# Reshaping a three-helix minibinder against EspC

We begin with a minibinder of 63 residues that laid three helices against a helical surface of its target, the excreted virulence factor EspC (type VII ESX diderm) from Nocardioidaceae.

The starting design: MRALKRYIARRLGFDDPAYRRRFLRKLRRARRILRGLARRSPTPEVRAYLETVSANLRAVDAL

The target, possibly one domain of the full protein: MTVIDIKMSAIYRAAHEELPARAADFAAHATSDSGAINPIAAQLALAGNHPIAGDLSDISVELFLHLRSMVRTFNDSATALDLIADDFVAVDAEAQAWFDQHTQYVGDPELATEPTGPEV

Here is the predicted structure of the unmutated complex.
């Protein structure tokens, strides 16, 4: 295993696999957040815990915005790493030879779908 | 990978220690409430949201 094989594999795996997978995990958390908060708030309100229900609803809104920002950030990081790696492949013969043997990285990374949540 | 983590933290506002502390405090409060609710009235929604909050606490600690 060569140094170029180790470095190029690490960068392209991060861009095409690891960072999009993390973005997808945060998107799933955002969906869970928006789907869970109303039943939980209703459960607390029925038990007479209206201030706690309000507190959790407020935290849920902030958490959703944060999770959406995480999805965007990890997707953008994947795109940036892919572009950096592609630029290196374009100017380095050893990197080009490596890339020619790893066609799974041809094209843009498959990014996570950004979550859509309730308007606040 | 240090440069990437720094970029991610900056994009999320966690390079500001006061913001990071406030956000973590809110998540820990939510986790405390949800743990109590999970003991008294466990439902799939409570478990899922508790896991979401817990996963985000771990993610911020990793930055």
């Amino acid at each position: 295993m060569t140094v170029i094989d180790i470095k190029m594999s690490a960068i392209y795996r991060a861009a095409h696999e690891e960072l999009p997978a993390r973005a997808a995990d945060f998107a799933a958390h955002a969906t869970s957040d928006s789907g869970a908060i109303n039943p939980i708030a209703a459960q607390l309100a029925l038990a007479g815990n209206h201030p706690i229900a309000g507190d959790l609803s407020d935290i849920s809104v902030e958490l959703f915005l944060h999770l959406r920002s995480m999805v965007r950030t990890f997707n953008d990081s994947a795109t940036a790493l892919d572009l950096i790696a592609d630029d290196f492949v374009a100017v380095d013969a050893e990197a080009q030879a490596w890339f020619d043997q790893h066609t799974q990285y041809v094209g843009d990374p498959e990014l996570a779908t950004e979550p859509t949540g309730p308007e606040v | 990978m240090r440069a990437l983590k720094r970029y991610i933290a900056r994009r999320l506002g966690f390079d500001d220690p006061a913001y990071r502390r406030r956000f973590l405090r809110k998540l820990r409060r939510a986790r405390r409430i949800l743990r109590g609710l999970a003991r008294r009235s466990p439902t799939p929604e409570v478990r899922a949201y508790l896991e979401t909050v817990s996963a985000n606490l771990r993610a911020v600690d990793a930055l």

The binder's first helix lay around target T73 and F74, with a salt bridge to D76. Its second ran from target H66 past I59 to L44, making salt bridges to E62 and D55. Its third stretched from target I40 past H29 to F26.

Every structure and outcome here was computed rather than measured, so treat them as plausible but untested predictions. At each step, a script made one or two replacements in the best design so far, which I'll call the incumbent, and the result was compared with it.

## L4A/V46L

The first step shortened binder L4, which touched target L19, and enlarged binder V46, which met target I40 from helix 3. Adding L4A/V46L was predicted to make binding weaker, so the incumbent stayed. The variant could not be placed reliably on the target, leaving no contacts to interpret and no way to divide the blame.

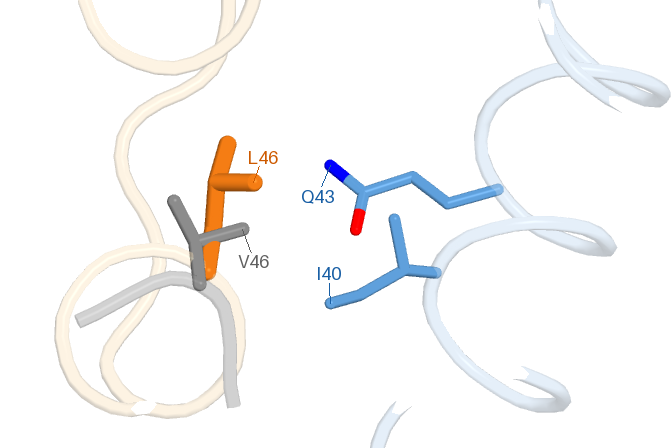
Binder V46L beside target I40 and Q43, with the old side chain in gray, the new one in orange and target residues in blue. Here and below, any dashes link polar atoms that lie close in one sampled model; a bond that most other predictions lack is treated as absent in the text.

## F23L/L37N

In helix 2, binder F23 rested against target E62 and H66, and binder L37 against target Q43 and L44. The computed effect of F23L/L37N was unfavorable for binding, and the pair was dropped. L23 kept only H66, while N37 merely grazed its neighbors. A polar amide may have suited the patch around target L44 poorly, though either replacement could have contributed.

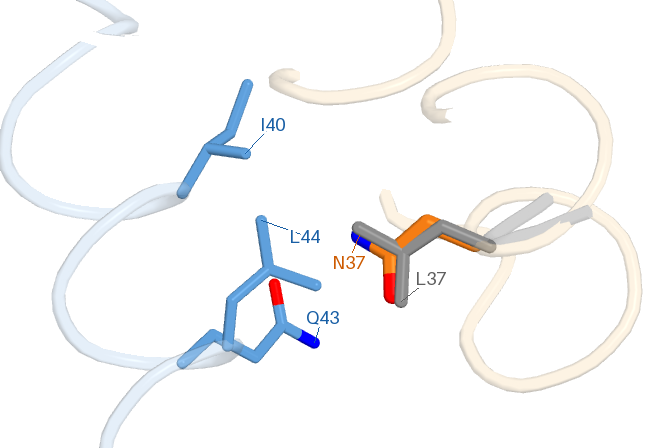
Binder L37N with target I40, Q43 and L44.

## I33T

Binder I33, also in helix 2, leaned on target I52 and became threonine. The modelled consequence for complex formation was a loss, so isoleucine stayed. No trustworthy bound arrangement emerged. I can only suggest that a smaller, more polar side chain covered the target's isoleucine less well.

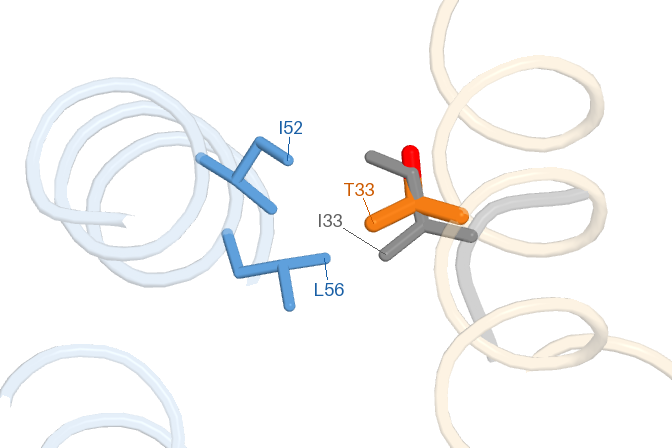
Binder I33T near target I52 and L56.

## Y7A/A59T

This step removed the ring of binder Y7, which touched target T73, and enlarged binder A59, next to target F26. What Y7A/A59T did in the prediction, basically, was leave binding as it was, and neither was kept. A7 had no lasting contact, while T59 still met F26. Unless opposing effects cancelled, the tyrosine was probably contributing little.

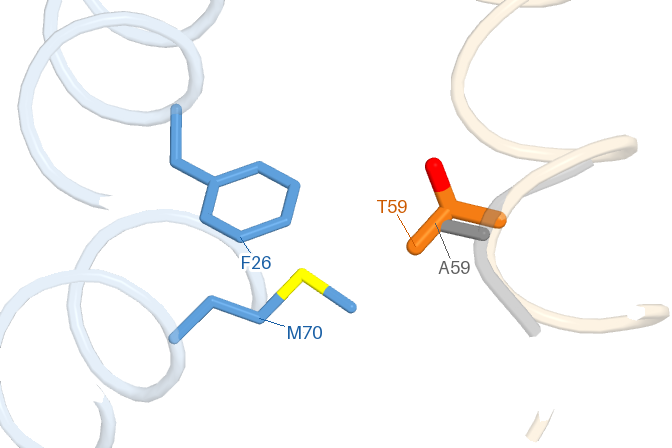
Binder A59T with target F26 and M70.

## A48R

Binder A48, in helix 3, only brushed target S32. Had the binder taken on A48R, the expected result would have been no change in binding, so the incumbent stood. Arginine also just skimmed S32, suggesting that its length and charge found nothing useful at this edge of the interface.

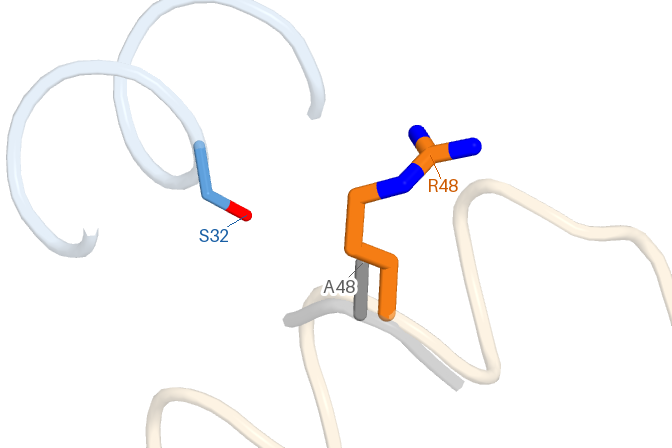
Binder A48R beside target S32.

## N56W

Farther along helix 3, binder N56 lay against target L63. Adding N56W was predicted to make binding no different, and it was not retained.

The tryptophan spread across target F26, L63, H66, L67 and M70. Meanwhile, binder F14 left target H66, binder T52 lost its hydrogen bond to target S32, and binder Y49 switched its hydrogen bond from target D33 to the backbone of S60. Disturbing those neighbors may have cost as much as the ring gained.

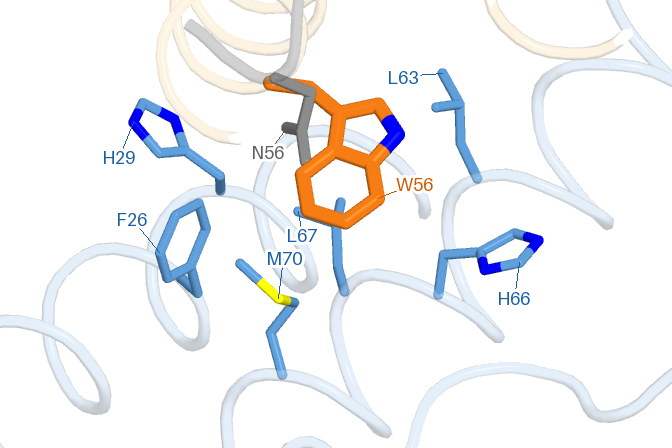
Binder N56W among target F26, H29, L63, H66, L67 and M70.

## L4K/V46Y

Here binder L4, against target L19, became lysine, and binder V46, against target I40, became tyrosine. The modelled effect was unfavorable for binding, and both were discarded. K4 scarcely reached target L19 and L81. Y46 held on to I40, but helix 2 lost contacts with target I40, Q43 and I52. A charge near leucines, a ring crowding the adjacent helix, or both could have been responsible.

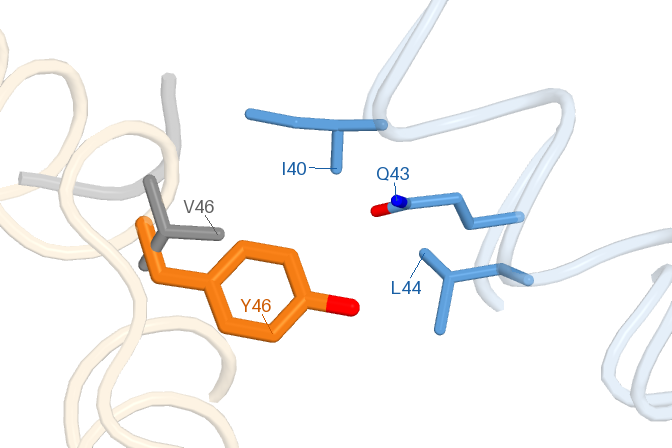
Binder V46Y with target I40, Q43 and L44.

## K26R

Binder K26, in helix 2, formed a salt bridge with target E62, and K26R preserved its charge. The computed consequence for complex formation was no difference, so lysine remained. Arginine kept the bridge and also lay along target I59 and E62. Apparently either positive side chain could do this job.

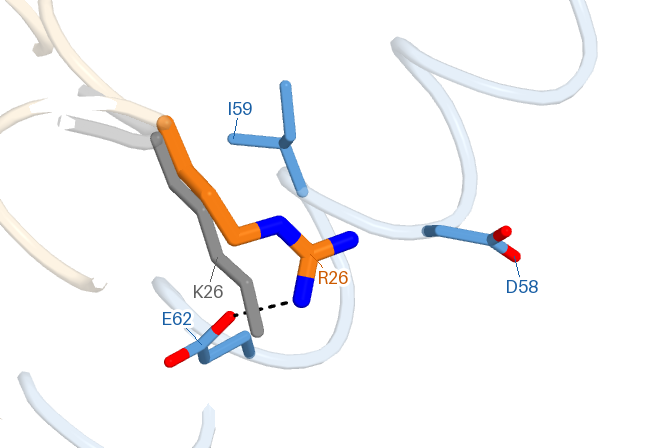
Binder K26R near target D58, I59 and E62.

## Y19Q/L37A

Toward opposite ends of helix 2, binder Y19 lightly touched target E62, and binder L37 met target Q43 and L44. What Y19Q/L37A did, basically, was reduce predicted binding, and the incumbent stayed. Neither new residue held a steady contact. Both variants lacking L37 had now fared worse, hinting that its nonpolar bulk mattered, although neither changed it alone.

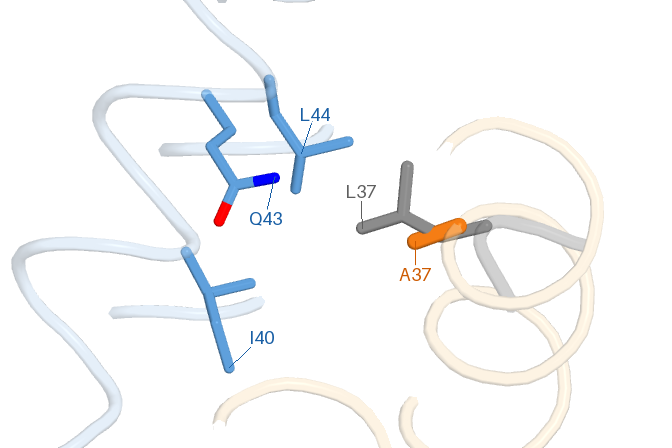
Binder L37A with target I40, Q43 and L44.

## I8W

In helix 1, binder I8 sat against target T73 and F74. Had the binder taken on I8W, the modelled result would have been no change in binding, so it was set aside. Tryptophan kept those partners, reached target L19 and hydrogen-bonded to target S77. But binder L4 lost L19, and binder T52 lost its bond to target S32, so this looked like an even trade.

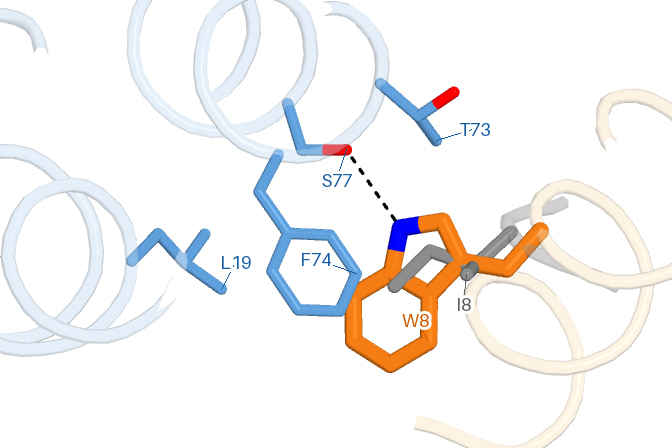
Binder I8W among target L19, T73, F74 and S77.

## E45F

Binder E45, early in helix 3, rested on target P39 and I40. Adding E45F was expected to make binding no different, and glutamate stayed. The ring reached target A36 as well, and binder R11 settled against target D76. The contacts did not explain why a nonpolar residue on a nonpolar patch brought no benefit.

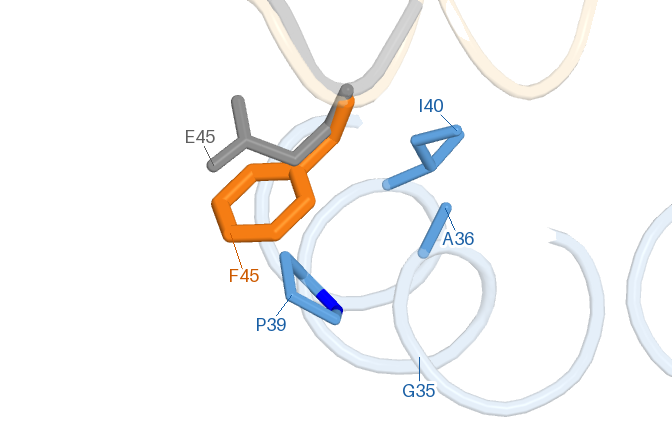
Binder E45F beside target G35, A36, P39 and I40.

## N56T

This step put threonine in place of binder N56, the helix 3 residue facing target L63. The predicted effect was strongly favorable for binding, and N56T entered the incumbent.

T56 still touched L63, and binder Y49 now joined it there, while binder L37 let go of target Q43. Those modest shifts hardly explained so large a gain. Perhaps compact threonine, with its methyl group, suited these largely nonpolar surroundings better than an amide, without the rearrangement that accompanied tryptophan.

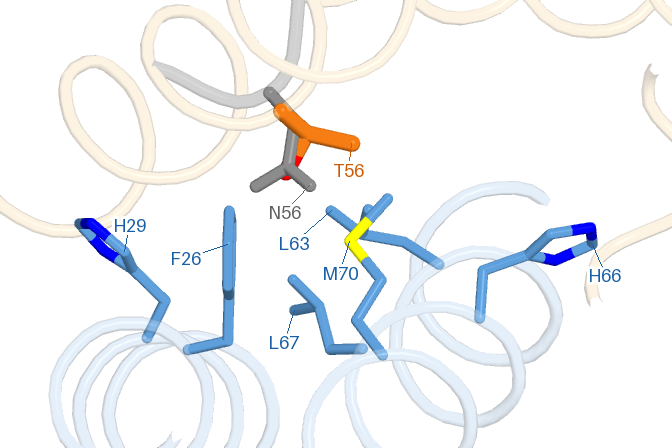
Binder N56T among target F26, H29, L63, H66, L67 and M70.

## I8M/F23L

Binder I8, on target T73 and F74, became methionine, while binder F23, on target E62 and H66, became leucine. The computed consequence for complex formation was a gain, and both were carried forward.

M8 kept the same partners, and L23 kept H66. Binder M1 and L4 reached target L81, with L4 also meeting target S77, although binder Y7 and L34 lost their contacts. Flexible methionine may have let helix 1 settle differently, but neither replacement could be credited separately.

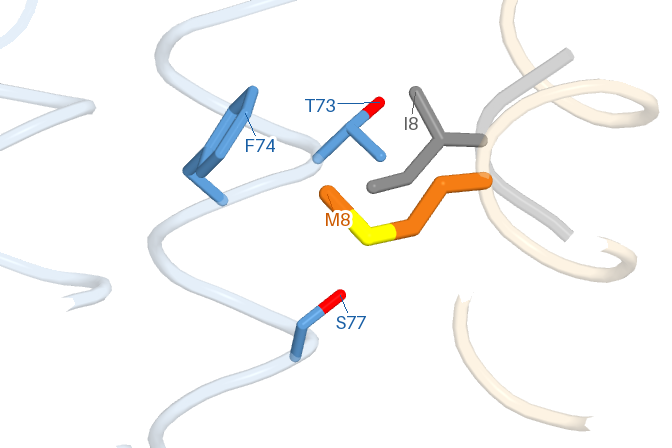
Binder I8M with target T73, F74 and S77.

## L27I

By now binder L27, in helix 2, made only glancing contact with target L63. What L27I did, basically, was sharply reduce predicted binding, so leucine stayed. Isoleucine actually engaged L63 more fully, and some other contacts formed, but binder I33 lost target L56 and binder E45 lost target A36 and P39. Branching closer to the backbone may have shifted the helices, though the size of the loss remained unexplained.

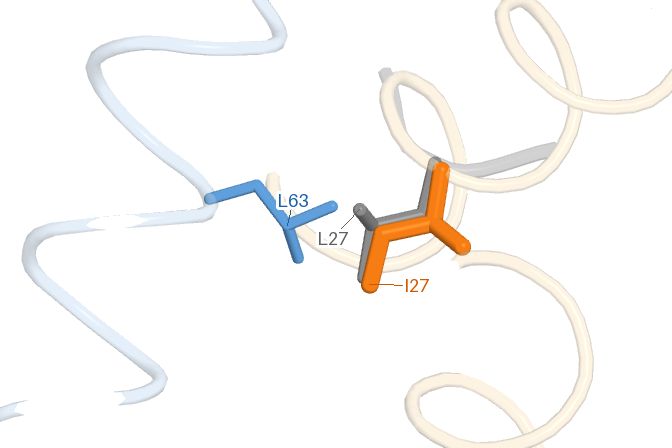
Binder L27I beside target L63.

## Y19D/L23F

In the incumbent, binder Y19 and L23 both touched target H66, and the tyrosine hydrogen-bonded to it. Had the binder taken on Y19D/L23F, the expected result would have been a loss of binding, so the pair was rejected.

D19 had no stable partner. The restored F23 met target E62, L63 and H66, yet the binder's N-terminal end lost target S77 and L81. Either that withdrawal or the missing tyrosine bond could have accounted for the decline.

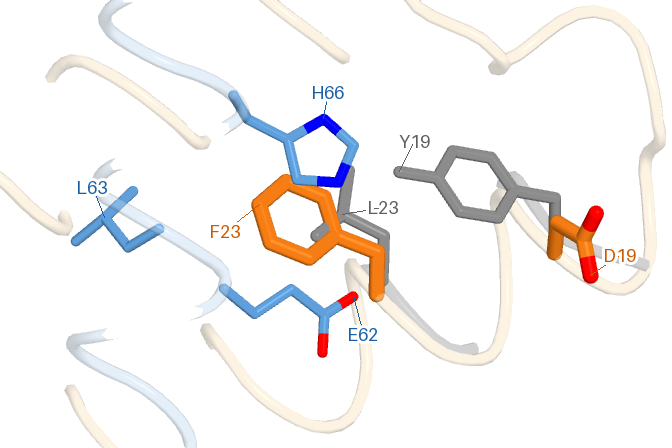
Binder Y19D/L23F with target E62, L63 and H66.

## M8L

Back in helix 1, binder M8 spanned target T73 and F74. Adding M8L was predicted to make binding weaker, and methionine remained. Leucine held only F74. Despite new contacts elsewhere, binder M1 left target L81, binder L4 left target S77, and binder R11 lost a hydrogen bond to target T73. Isoleucine, tryptophan and methionine had all reached both T73 and F74, so that span may be what mattered.

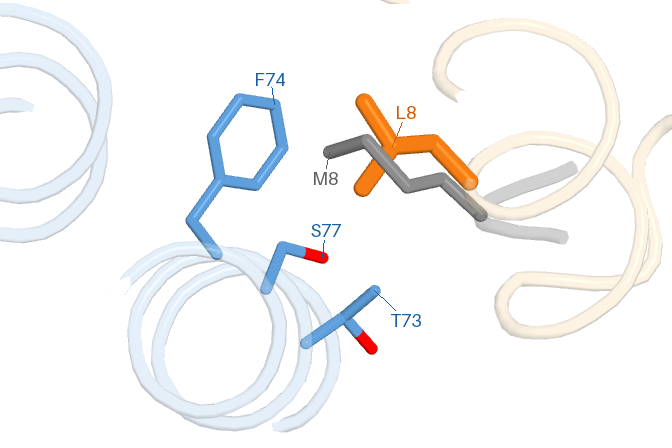
Binder M8L near target T73, F74 and S77.

## T52Y/A59S

In helix 3, binder T52 nestled against target H29 and hydrogen-bonded to it, while binder A59 touched target F26. The modelled effect of T52Y/A59S was strongly unfavorable for binding, and neither was kept. The complex had no dependable geometry to inspect. Since position 59 had seemed to tolerate threonine's hydroxyl, I suspect tyrosine's bulk, but the pair left that unproven.

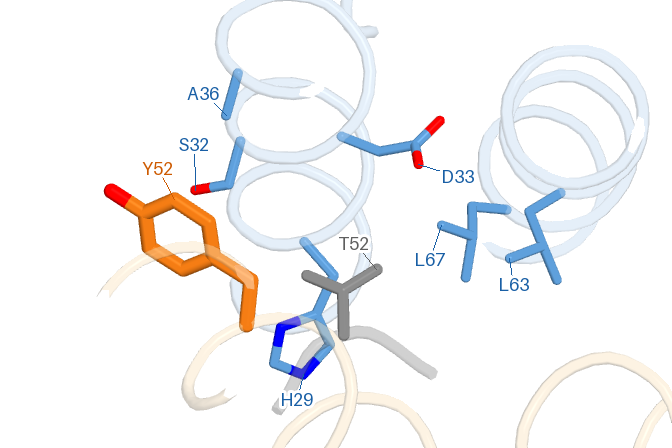
Binder T52Y among target H29, S32, D33, A36, L63 and L67.

## M1R

Binder M1, just ahead of helix 1, lay on target L81 and became arginine. The predicted consequence for complex formation was a large loss, so the incumbent stood. Arginine found no lasting contact, and distant binder Y49 came away from target L63. Methionine may have been fastening this end of the chain through a nonpolar contact that a charged residue could not supply.

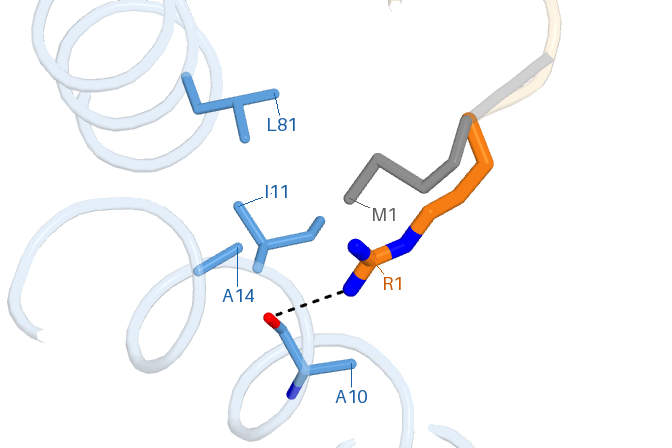
Binder M1R with target A10, I11, A14 and L81.

## F14Y

Binder F14, in the loop between helices 1 and 2, no longer touched the target consistently, and F14Y added a hydroxyl to its ring. What that did, basically, was boost predicted binding, and it joined the incumbent. Y14 rested against target H66 and hydrogen-bonded to it. The hydroxyl probably gave the ring a polar anchor that held it beside the histidine.

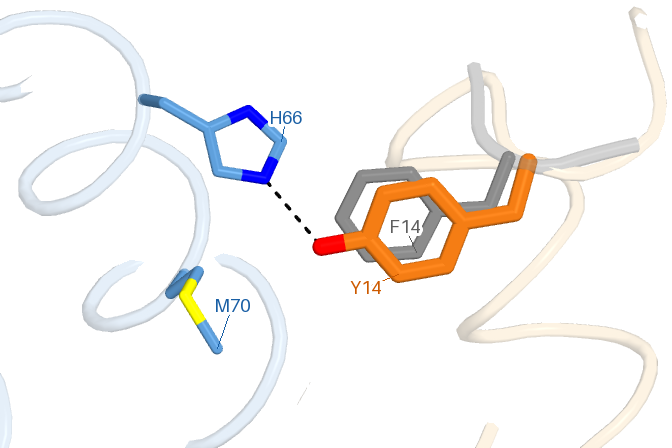
Binder F14Y beside target H66 and M70.

## I8M/F14Y/F23L/N56T together

That incumbent was the best design overall. It carried I8M/F14Y/F23L/N56T, had a confidently modelled interface, and was predicted to bind far better than the start.

Its sequence: MRALKRYMARRLGYDDPAYRRRLLRKLRRARRILRGLARRSPTPEVRAYLETVSATLRAVDAL

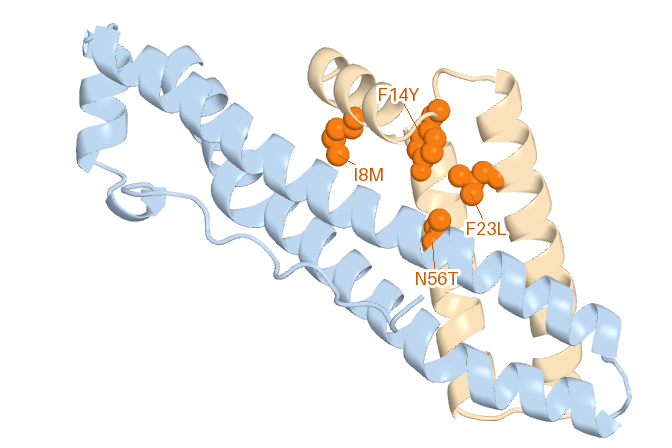
The whole final complex, with the target in pale blue, the binder in pale orange and the side chains of I8M/F14Y/F23L/N56T as orange spheres.

## What EspC wants from a binder

The predictions favored a long strip of well-fitted nonpolar side chains. At one end, binder M1 and L4 covered target L81, binder M8 spanned target T73 and F74, and binder L12 lay over target M70. Along helix 2, binder L27, I33 and L37 met target L63, I52 and L44 respectively. On helix 3, binder V46 and Y49 covered target I40, and threonine at binder position 56 did better against target L63 than asparagine or tryptophan.

They also favored hydroxyl groups near the target's histidines: binder Y14 and Y19 at H66, with binder L23 alongside, and binder T52 at H29. Of these, only Y14 was tested alone. Positive residues at binder positions 11, 26 and 29 paired with target D76, E62 and D55, and either lysine or arginine served at 26.

The predictions argued against arginine at binder position 1, leucine at 8, isoleucine at 27 and threonine at 33. Paired replacements cautioned, less firmly, against small or polar residues at 4 and 37, and against extra bulk at 46 and 52. Larger side chains often touched more of the target with no predicted benefit, while the gains came from modest changes in shape and a well-placed hydrogen bond.